The target is a PadR family transcriptional regulator from Sphingomonas, possibly a single domain of it, and the starting design is a nanobody of 120 residues. All structures here are computed, and every verdict on binding comes from calculation rather than experiment.

Target sequence: MSDAATARFKRGAAEALRQELRRGTLVLAALAVLREERNGTAVREALAAGGVDIEDGALYPMLRRLEEQGMLTSEWRLEGSRNKRFYILTELGASTYASLVDEWQRQTAGLQHLIRKVEP

Starting nanobody: QVQLQESGGGSVQAGGSLRLSCVASGSISGIVQMDWYRQAPGKQRELVAGIFRNGATIYGDFVKGRFTISRDNAKNTVYLQMDSLKPEDTAVYYCAALIATGGRAARWYWGHGTQVTVSS

A model of the two together, with the target as the first chain:
């Protein structure tokens, strides 16, 4: 493998690992922004404002899966001249969101312990 | 139907303390999250503090160390202890809660607000 090919492979591997880290919190971020009613465009914009970029090809299947799982409910609504689908947390979704916040906080504290030198 | 009622606002000199209370009443199946927001004239509303069903807390960046959120689950009441108050803390403080009532979705309910005025 040439020196240039090796460098390209290593940059690709590092980017793949960064993407794995980002995916671990995507569902929590989606539930968080849907504590308020939003259409799909507004969800993507709210996620982006929090530093979470997602393409429509991944966003909408995730929203549909979350609705099938009972985490979200939705309805179609005419807004101006366009029919848009609006999502919001169900009661189960809100409960799940609270559980995921707790889990994320525990994991974050654990990771900080592992990253920092900590006394026994 | 659900109502949130704030109390405990008032005027205080810089460096002083106030304790806000917010009581939720009505048809409540569960409270997922209770928050305090504030809004000064001409400014956007901003998160002050929140407490989740599991007891986890969050705070706005400007608050760290000066305010403490707590709750009494038996009374459906959340408190905000505000210490070391500054004139910049002058605002209307709102209680907000994400509440399950047995309907289609969990919904946000808002109180009417309580004025906090901090003079130099």
């Amino acid at each position: 493998m040439s020196d240039a090919a090796t460098a390209r492979f290593k940059r690709g591997a590092a980017e793949a690992l960064r993407q794995e880290l980002r995916r671990g919190t995507l569902v929590l971020a989606a539930l968080a922004v849907l504590r308020e009613e939003r259409n799909g465009t507004a969800v993507r914009e709210a996620l982006a404002a929090g530093g979470v970029d997602i393409e429509d090809g991944a966003l909408y299947p995730m929203l549909r899966r979350l609705e099938e799982q009972g985490m979200l409910t939705s309805e179609w609504r005419l807004e101006g001249s366009r029919n848009k689908r609006f999502y919001i947390l169900t009661e189960l979704g809100a409960s799940t969101y609270a559980s995921l916040v707790d889990e994320w906080q525990r994991q974050t504290a654990g990771l900080q312990h592992l990253i920092r030198k900590v006394e026994p | 139907q659900v109502q949130l009622q704030e109390s405990g606002g008032g005027s205080v000199q810089a460096g002083g303390s106030l304790r806000l209370s917010c009581v939720a009443s009505g048809s409540i199946s569960g409270i997922v999250q209770m928050d305090w927001y504030r809004q000064a004239p001409g400014k956007q509303r901003e998160l002050v503090a929140g407490i989740f069903r599991n007891g986890a807390t969050i705070y706005g960046d400007f608050v760290k160390g000066r305010f403490t959120i707590s709750r009494d689950n038996a009374k459906n009441t959340v408190y905000l202890q505000m210490d070391s108050l500054k004139p910049e803390d002058t605002a209307v403080y709102y209680c907000a809660a994400l509440i399950a009532t047995g309907g289609r979705a969990a919904r946000w309910y808002w109180g009417h607000g309580t004025q906090v005025t901090v003079s130099s």

Numbering is sequential along each chain, not by an antibody scheme. Residues belong to the binder unless marked as the target's.

The nanobody sits on a mostly helical surface. In CDR1, Val32 packs on target Ala94 and Gln33 hydrogen-bonds to target Arg35. In CDR2, Phe52 rests on target Tyr97 and Val101, while Arg53 and Asn54 hydrogen-bond to target Ser95 and Asp102, respectively. CDR3 holds target Glu91 through backbone hydrogen bonds from Thr101, Gly102 and Gly103, with Ala100 and Ala106 packed alongside. Leu98 and Trp108 lie against target Arg35, and Arg104 reaches target Thr73 on a strand.

## Mutant 1

With glutamate in place of Arg53 and glutamine in place of Leu98, predicted binding is weaker than for the starting design. The mutant has no reliable pose. Reversing the charge beside target Ser95, or putting a polar group where leucine packed on target Arg35, could each be responsible.

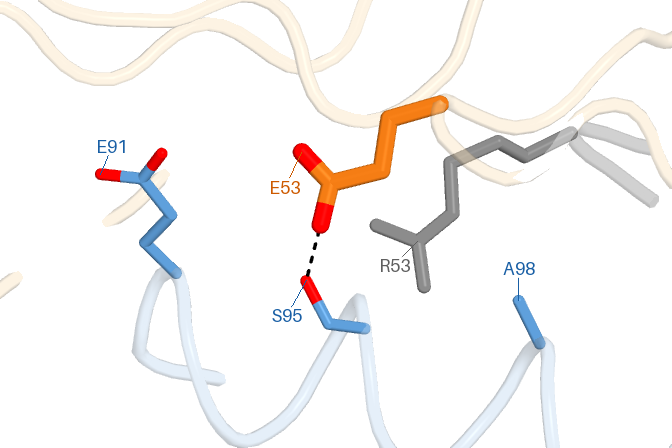
Glutamate in place of Arg53 near target Glu91, Ser95 and Ala98, with the old side chain gray, the new one orange and target residues blue. Throughout, dashed lines are the polar contacts of just the one model drawn; the text goes by what most predictions agree on, which may be fewer bonds.

## Mutant 2

Arginine in place of Asn54 and tyrosine in place of Ala100 give weaker predicted binding. No dependable pose emerges. Arginine should suit the negative charge of target Asp102, so suspicion falls more on the large ring replacing a methyl group against target Glu91.

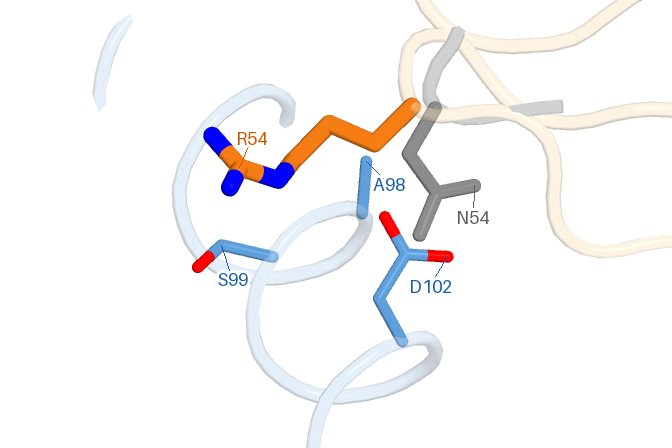
Arginine in place of Asn54, with target Ala98, Ser99 and Asp102.

## Mutant 3

This mutant has glutamate in place of Gln33 and lysine in place of Asn54. Predicted binding is much stronger, and it becomes the current lead. At position 33, the hydrogen bond to target Arg35 becomes a salt bridge. Lys54 packs on target Asp102 instead of hydrogen-bonding to it, and the Thr57 backbone gains a bond to target Gln105. Both new charges complement their target neighbours, a plausible source of the gain, though their shares are unknown.

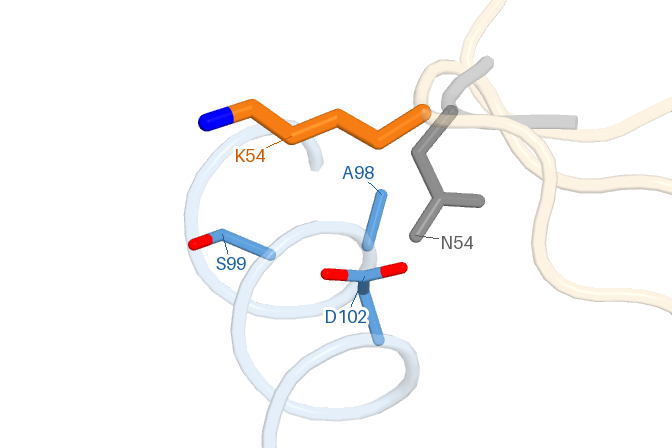
Lysine in place of Asn54, with target Ala98, Ser99 and Asp102.

## Mutant 4

Valine in place of Ala100, with aspartate in place of Gly103, makes predicted binding much weaker than the current lead's. The pose is uncertain. Both mutations affect the loop around target Glu91, where a branched side chain may crowd the backbone and a carboxylate may repel the glutamate.

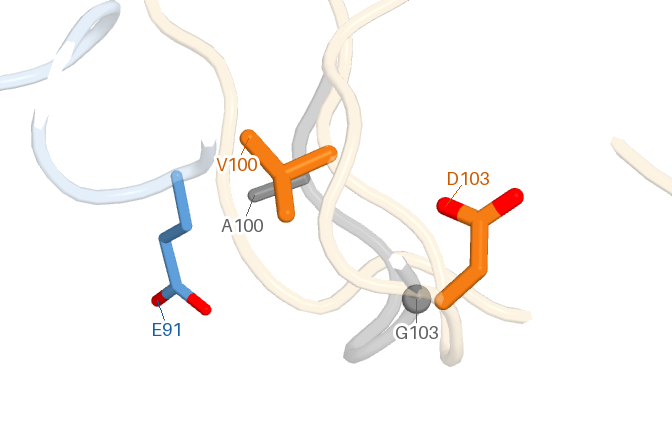
Valine in place of Ala100 and aspartate in place of Gly103, with target Glu91.

## Mutant 5

With tyrosine in place of Val32 and serine in place of Arg53, predicted binding is stronger, making this the current lead. Tyr32 extends valine's packing on target Ala94 to target Ser95. Ser53 gives up arginine's hold on that serine and only grazes target Ala98, so the ring may be taking over the surface.

CDR3 also shifts its contacts. Residues 101 to 103 release target Glu91, while Arg104 and Ala106 form backbone-to-backbone bonds with target Glu91 and Leu89, respectively.

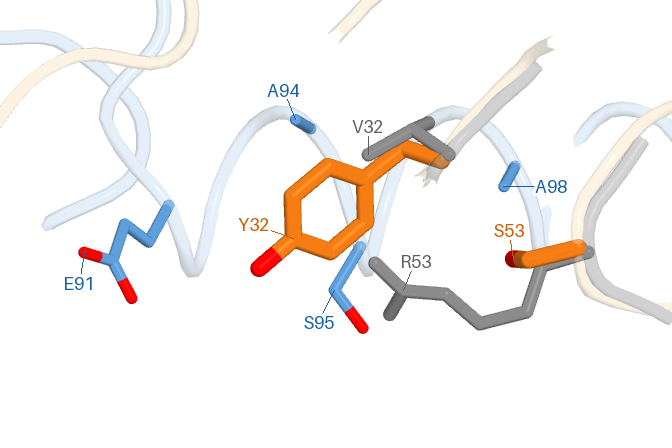
Tyrosine in place of Val32 and serine in place of Arg53, with target Glu91, Ala94, Ser95 and Ala98.

## Mutant 6

Threonine in place of Ala56 and glycine in place of Ala100 yield stronger predicted binding, and the pair is carried forward as the current lead. Ala56 packed on target Val101 and Asp102, whereas threonine hydrogen-bonds to target Asp102 and Gln105, and Thr57 loses its bond to the latter. Gly100 hardly meets target Glu91, yet residues 101 to 103 regain their backbone bonds to it. Glycine may free the loop to close around the carboxylate.

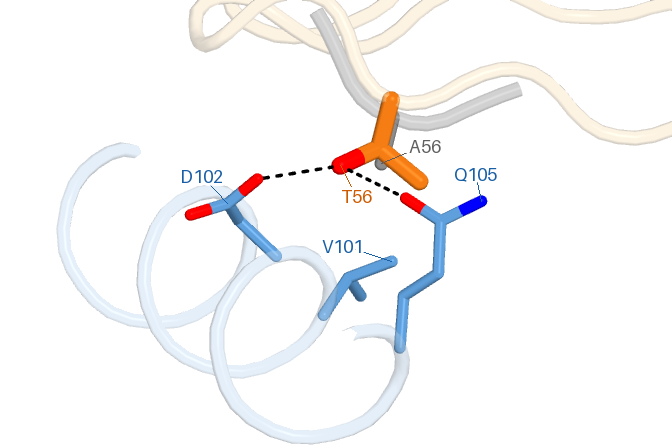
Threonine in place of Ala56, with target Val101, Asp102 and Gln105.

## Mutant 7

Here glycine is in place of Thr57 and isoleucine in place of Ala106. Predicted binding is weaker, so the current lead stays. Position 57 only brushes target Gln105 either way. Ile106 packs on target Arg35, Leu89, Glu91 and Ala94 but loses the backbone bond to target Leu89. Although Tyr32 gains a hydrogen bond to target Glu91, Thr101 and Gly103 lose theirs. The extra packing seems a poor trade for backbone bonding.

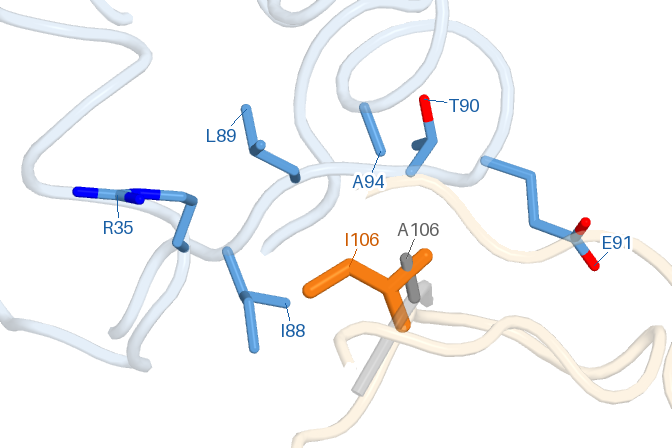
Isoleucine in place of Ala106, with target Arg35, Ile88, Leu89, Thr90, Glu91 and Ala94.

## Mutant 8

Aspartate in place of Glu33 and methionine in place of Ser53 leave predicted binding much weaker. The salt bridge to target Arg35 survives, and methionine only skims target Ser95 and Ala98. Elsewhere, Lys54 comes off target Asp102, Gly103 off target Glu91 and Ala105 off target Ile88. The shorter acid may pull the binder out of position, or methionine may fit poorly.

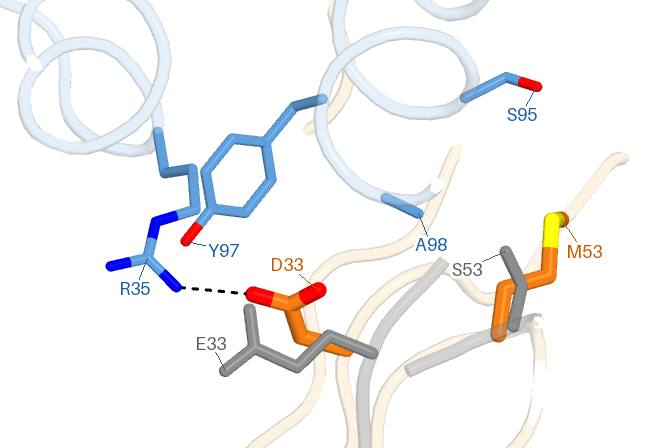
Aspartate in place of Glu33 and methionine in place of Ser53, with target Arg35, Ser95, Tyr97 and Ala98.

## Mutant 9

With asparagine in place of Tyr32 and tyrosine in place of Ala106, predicted binding is far weaker. No pose can be trusted. The mutant removes a ring that packed on target Glu91, Ala94 and Ser95, and adds one where the backbone bonded to target Leu89. Lost packing and crowding are both plausible.

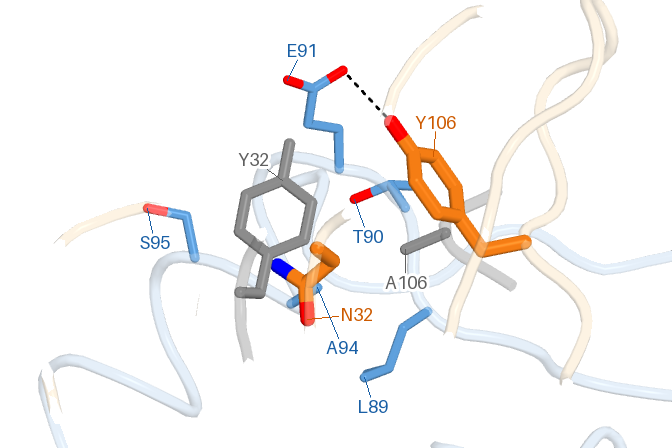
Asparagine in place of Tyr32 and tyrosine in place of Ala106, with target Leu89, Thr90, Glu91, Ala94 and Ser95.

## Mutant 10

Leucine in place of Gly100 and proline in place of Ala105 produce much weaker predicted binding. The model settles on no clear pose. Leucine adds bulk beside target Glu91, and proline constrains the backbone where alanine packed on target Ile88. Either could distort CDR3.

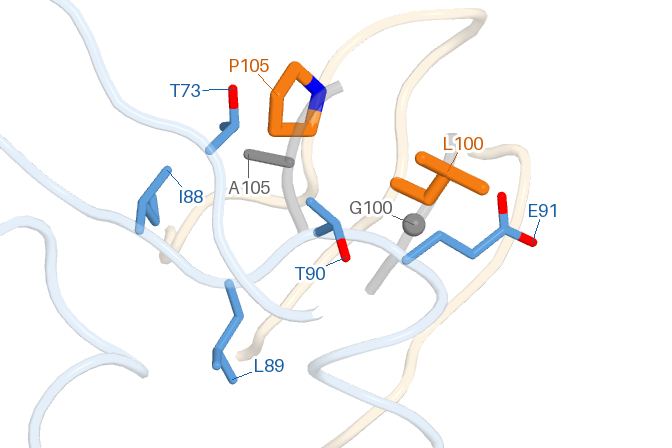
Leucine in place of Gly100 and proline in place of Ala105, with target Thr73, Ile88, Leu89, Thr90 and Glu91.

## Mutant 11

For isoleucine in place of Gly100 and glycine in place of Thr101, predicted binding is much weaker. The pose is again unreliable. Glycine could still offer threonine's backbone bond to target Glu91, though it may loosen the loop. Every mutant with more than alanine at position 100 has fared worse, which suggests limited room, but each also carries a second mutation.

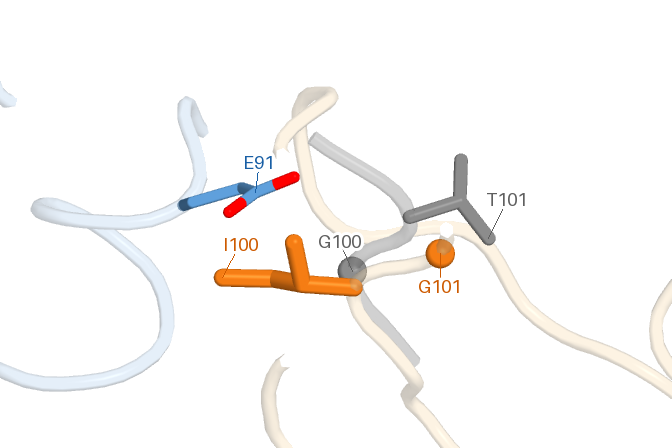
Isoleucine in place of Gly100 and glycine in place of Thr101, laid onto the current lead's pose, with target Glu91.

## Mutant 12

Serine in place of Thr56 and arginine in place of Trp108 leave predicted binding about the same, and the current lead is kept. Serine retains the bond to target Asp102, while the Thr57 backbone takes over at target Gln105. Like tryptophan, Arg108 packs on target Arg35 and bonds to its backbone. It adds a salt bridge to target Glu36, perhaps offset by bringing two arginines together.

Tyr32 gains a bond to target Glu91 as Gly103 loses one, Glu33 packs on target Arg35, and Ala105 leaves target Ile88.

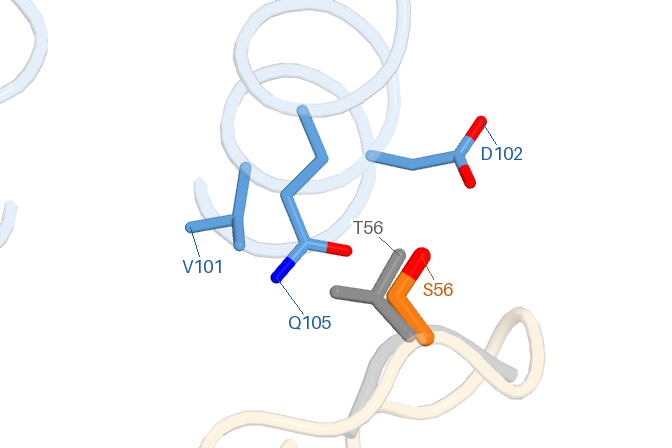
Serine in place of Thr56, with target Val101, Asp102 and Gln105.

## Mutant 13

Glutamine in place of Glu33 and alanine in place of Thr56 restore two starting residues, and predicted binding is essentially unchanged. The current lead stands. The salt bridge to target Arg35 reverts to a hydrogen bond, and Ala56 merely packs on target Asp102. Thr57 bonding to target Gln105 and Leu98 packing on target Ala94 may compensate. Neither Glu33 nor Thr56 appears essential, hinting that Lys54 and Gly100 mattered in the earlier gains.

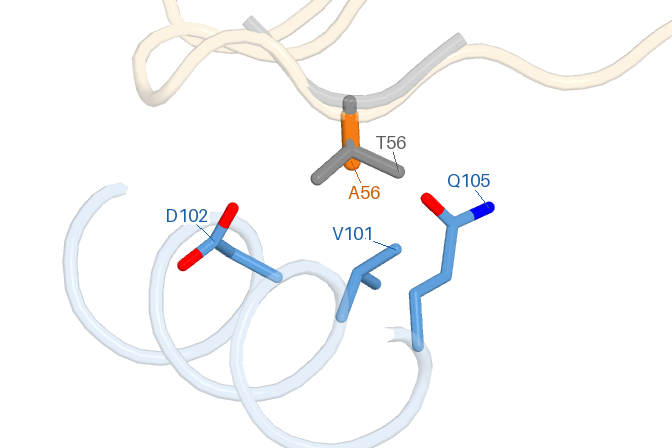
Alanine in place of Thr56, with target Val101, Asp102 and Gln105.

## Mutant 14

With asparagine in place of Tyr32 and lysine in place of Thr56, predicted binding is much weaker. There is no convincing pose. Asn32 has now accompanied large losses with different partners, pointing to the missing ring over target Ala94 and Ser95. Lysine may also be too long for threonine's spot by target Asp102 and Gln105.

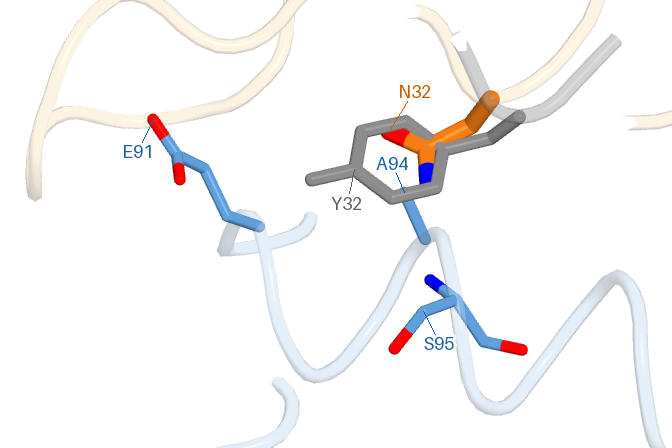
Asparagine in place of Tyr32, with target Glu91, Ala94 and Ser95.

## Mutant 15

Leucine in place of Ser29 and lysine in place of Arg104 make little difference to predicted binding, so neither is kept. Leucine loses serine's hydrogen bond to target Glu91. Lysine drops arginine's bonds to target Thr73 and the backbone of target Ser74, making only glancing contacts, while Leu98 gains packing on target Ala94. The lost bonds seem to contribute little, perhaps because water can replace them.

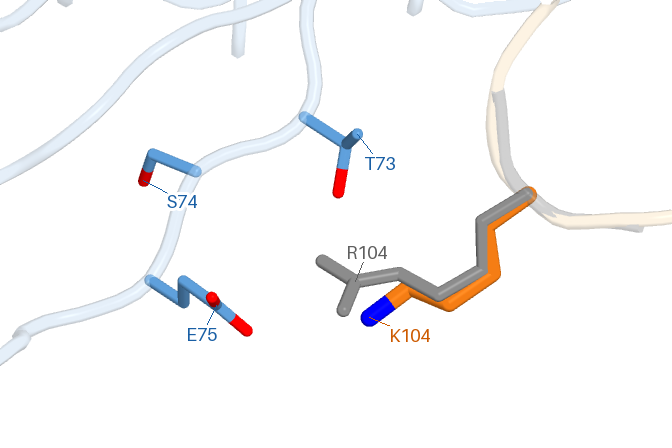
Lysine in place of Arg104, with target Thr73, Ser74 and Glu75.

## Mutant 16

With threonine in place of Ser29 and valine in place of Thr101, predicted binding holds about level, and the current lead remains. Both positions keep their hydrogen bonds to target Glu91. That fits the chemistry: threonine preserves serine's hydroxyl, and position 101 bonds through its backbone.

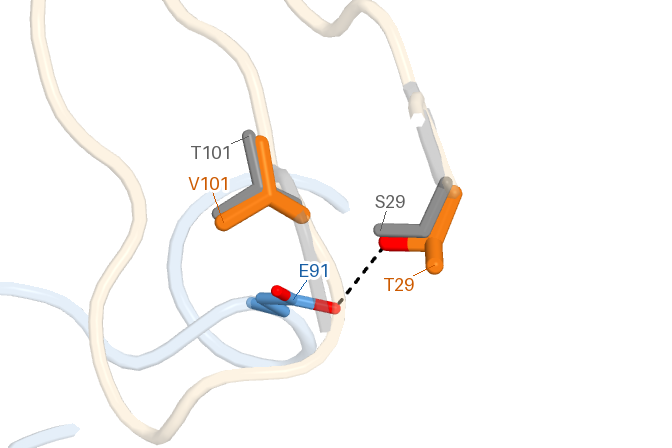
Threonine in place of Ser29 and valine in place of Thr101, with target Glu91.

## Mutant 17

Arginine in place of Tyr32 and valine in place of Ala105 result in far weaker predicted binding. The placement of the binder is uncertain. Despite the nearby target Glu91, arginine may be a poor substitute for a ring packed on target Ala94 and Ser95. Valine could also crowd target Ile88.

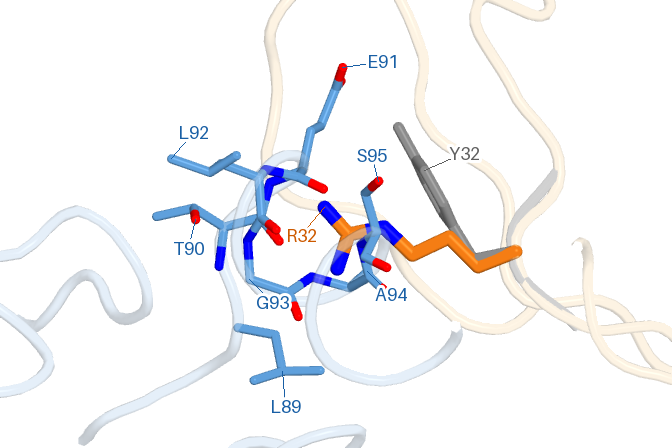
Arginine in place of Tyr32, laid onto the current lead's pose, with target Leu89, Thr90, Glu91, Leu92, Gly93, Ala94 and Ser95.

## What the target wants

Mutant 6 is the best design overall, with a confidently modelled interface and much stronger predicted binding than the start. It carries Tyr32, Glu33, Ser53, Lys54, Thr56 and Gly100.

Final nanobody: QVQLQESGGGSVQAGGSLRLSCVASGSISGIYEMDWYRQAPGKQRELVAGIFSKGTTIYGDFVKGRFTISRDNAKNTVYLQMDSLKPEDTAVYYCAALIGTGGRAARWYWGHGTQVTVSS

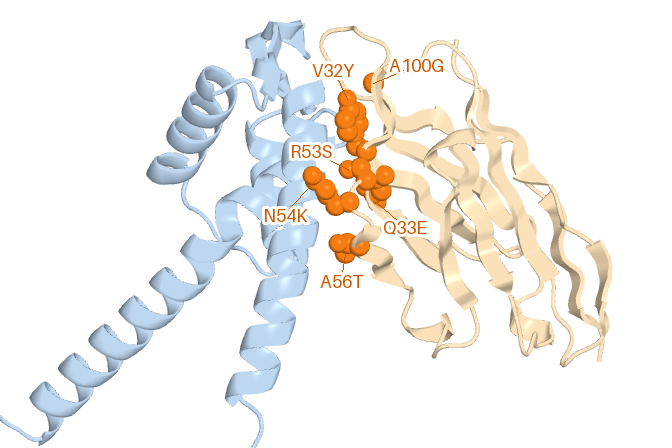
The whole final complex, with the target pale blue, the binder pale orange and side chains that differ from the start as orange spheres.

The predictions favor a compact CDR3 that offers its backbone to the target: residues 101 to 103 to target Glu91, and Ala106 to target Leu89. That goes with glycine or alanine at 100, glycine at 102 and 103, and alanine at 105 and 106.

Along the helices, they favor tyrosine at 32 over target Ala94 and Ser95, a small serine at 53, and lysine at 54 beside target Asp102. Target Arg35 is met by glutamate or glutamine at 33, with Leu98 and Trp108 packing against it. Phe52 covers target Tyr97, Ala98 and Val101, though it is never varied. Position 56 accepts threonine, serine or alanine, and positions 29, 104 and 108 show some tolerance.

The changes to avoid, judging from paired mutations, are bulk at 100 or 106, valine or proline at 105, an acid at 103, asparagine or arginine at 32, and aspartate at 33 combined with methionine at 53.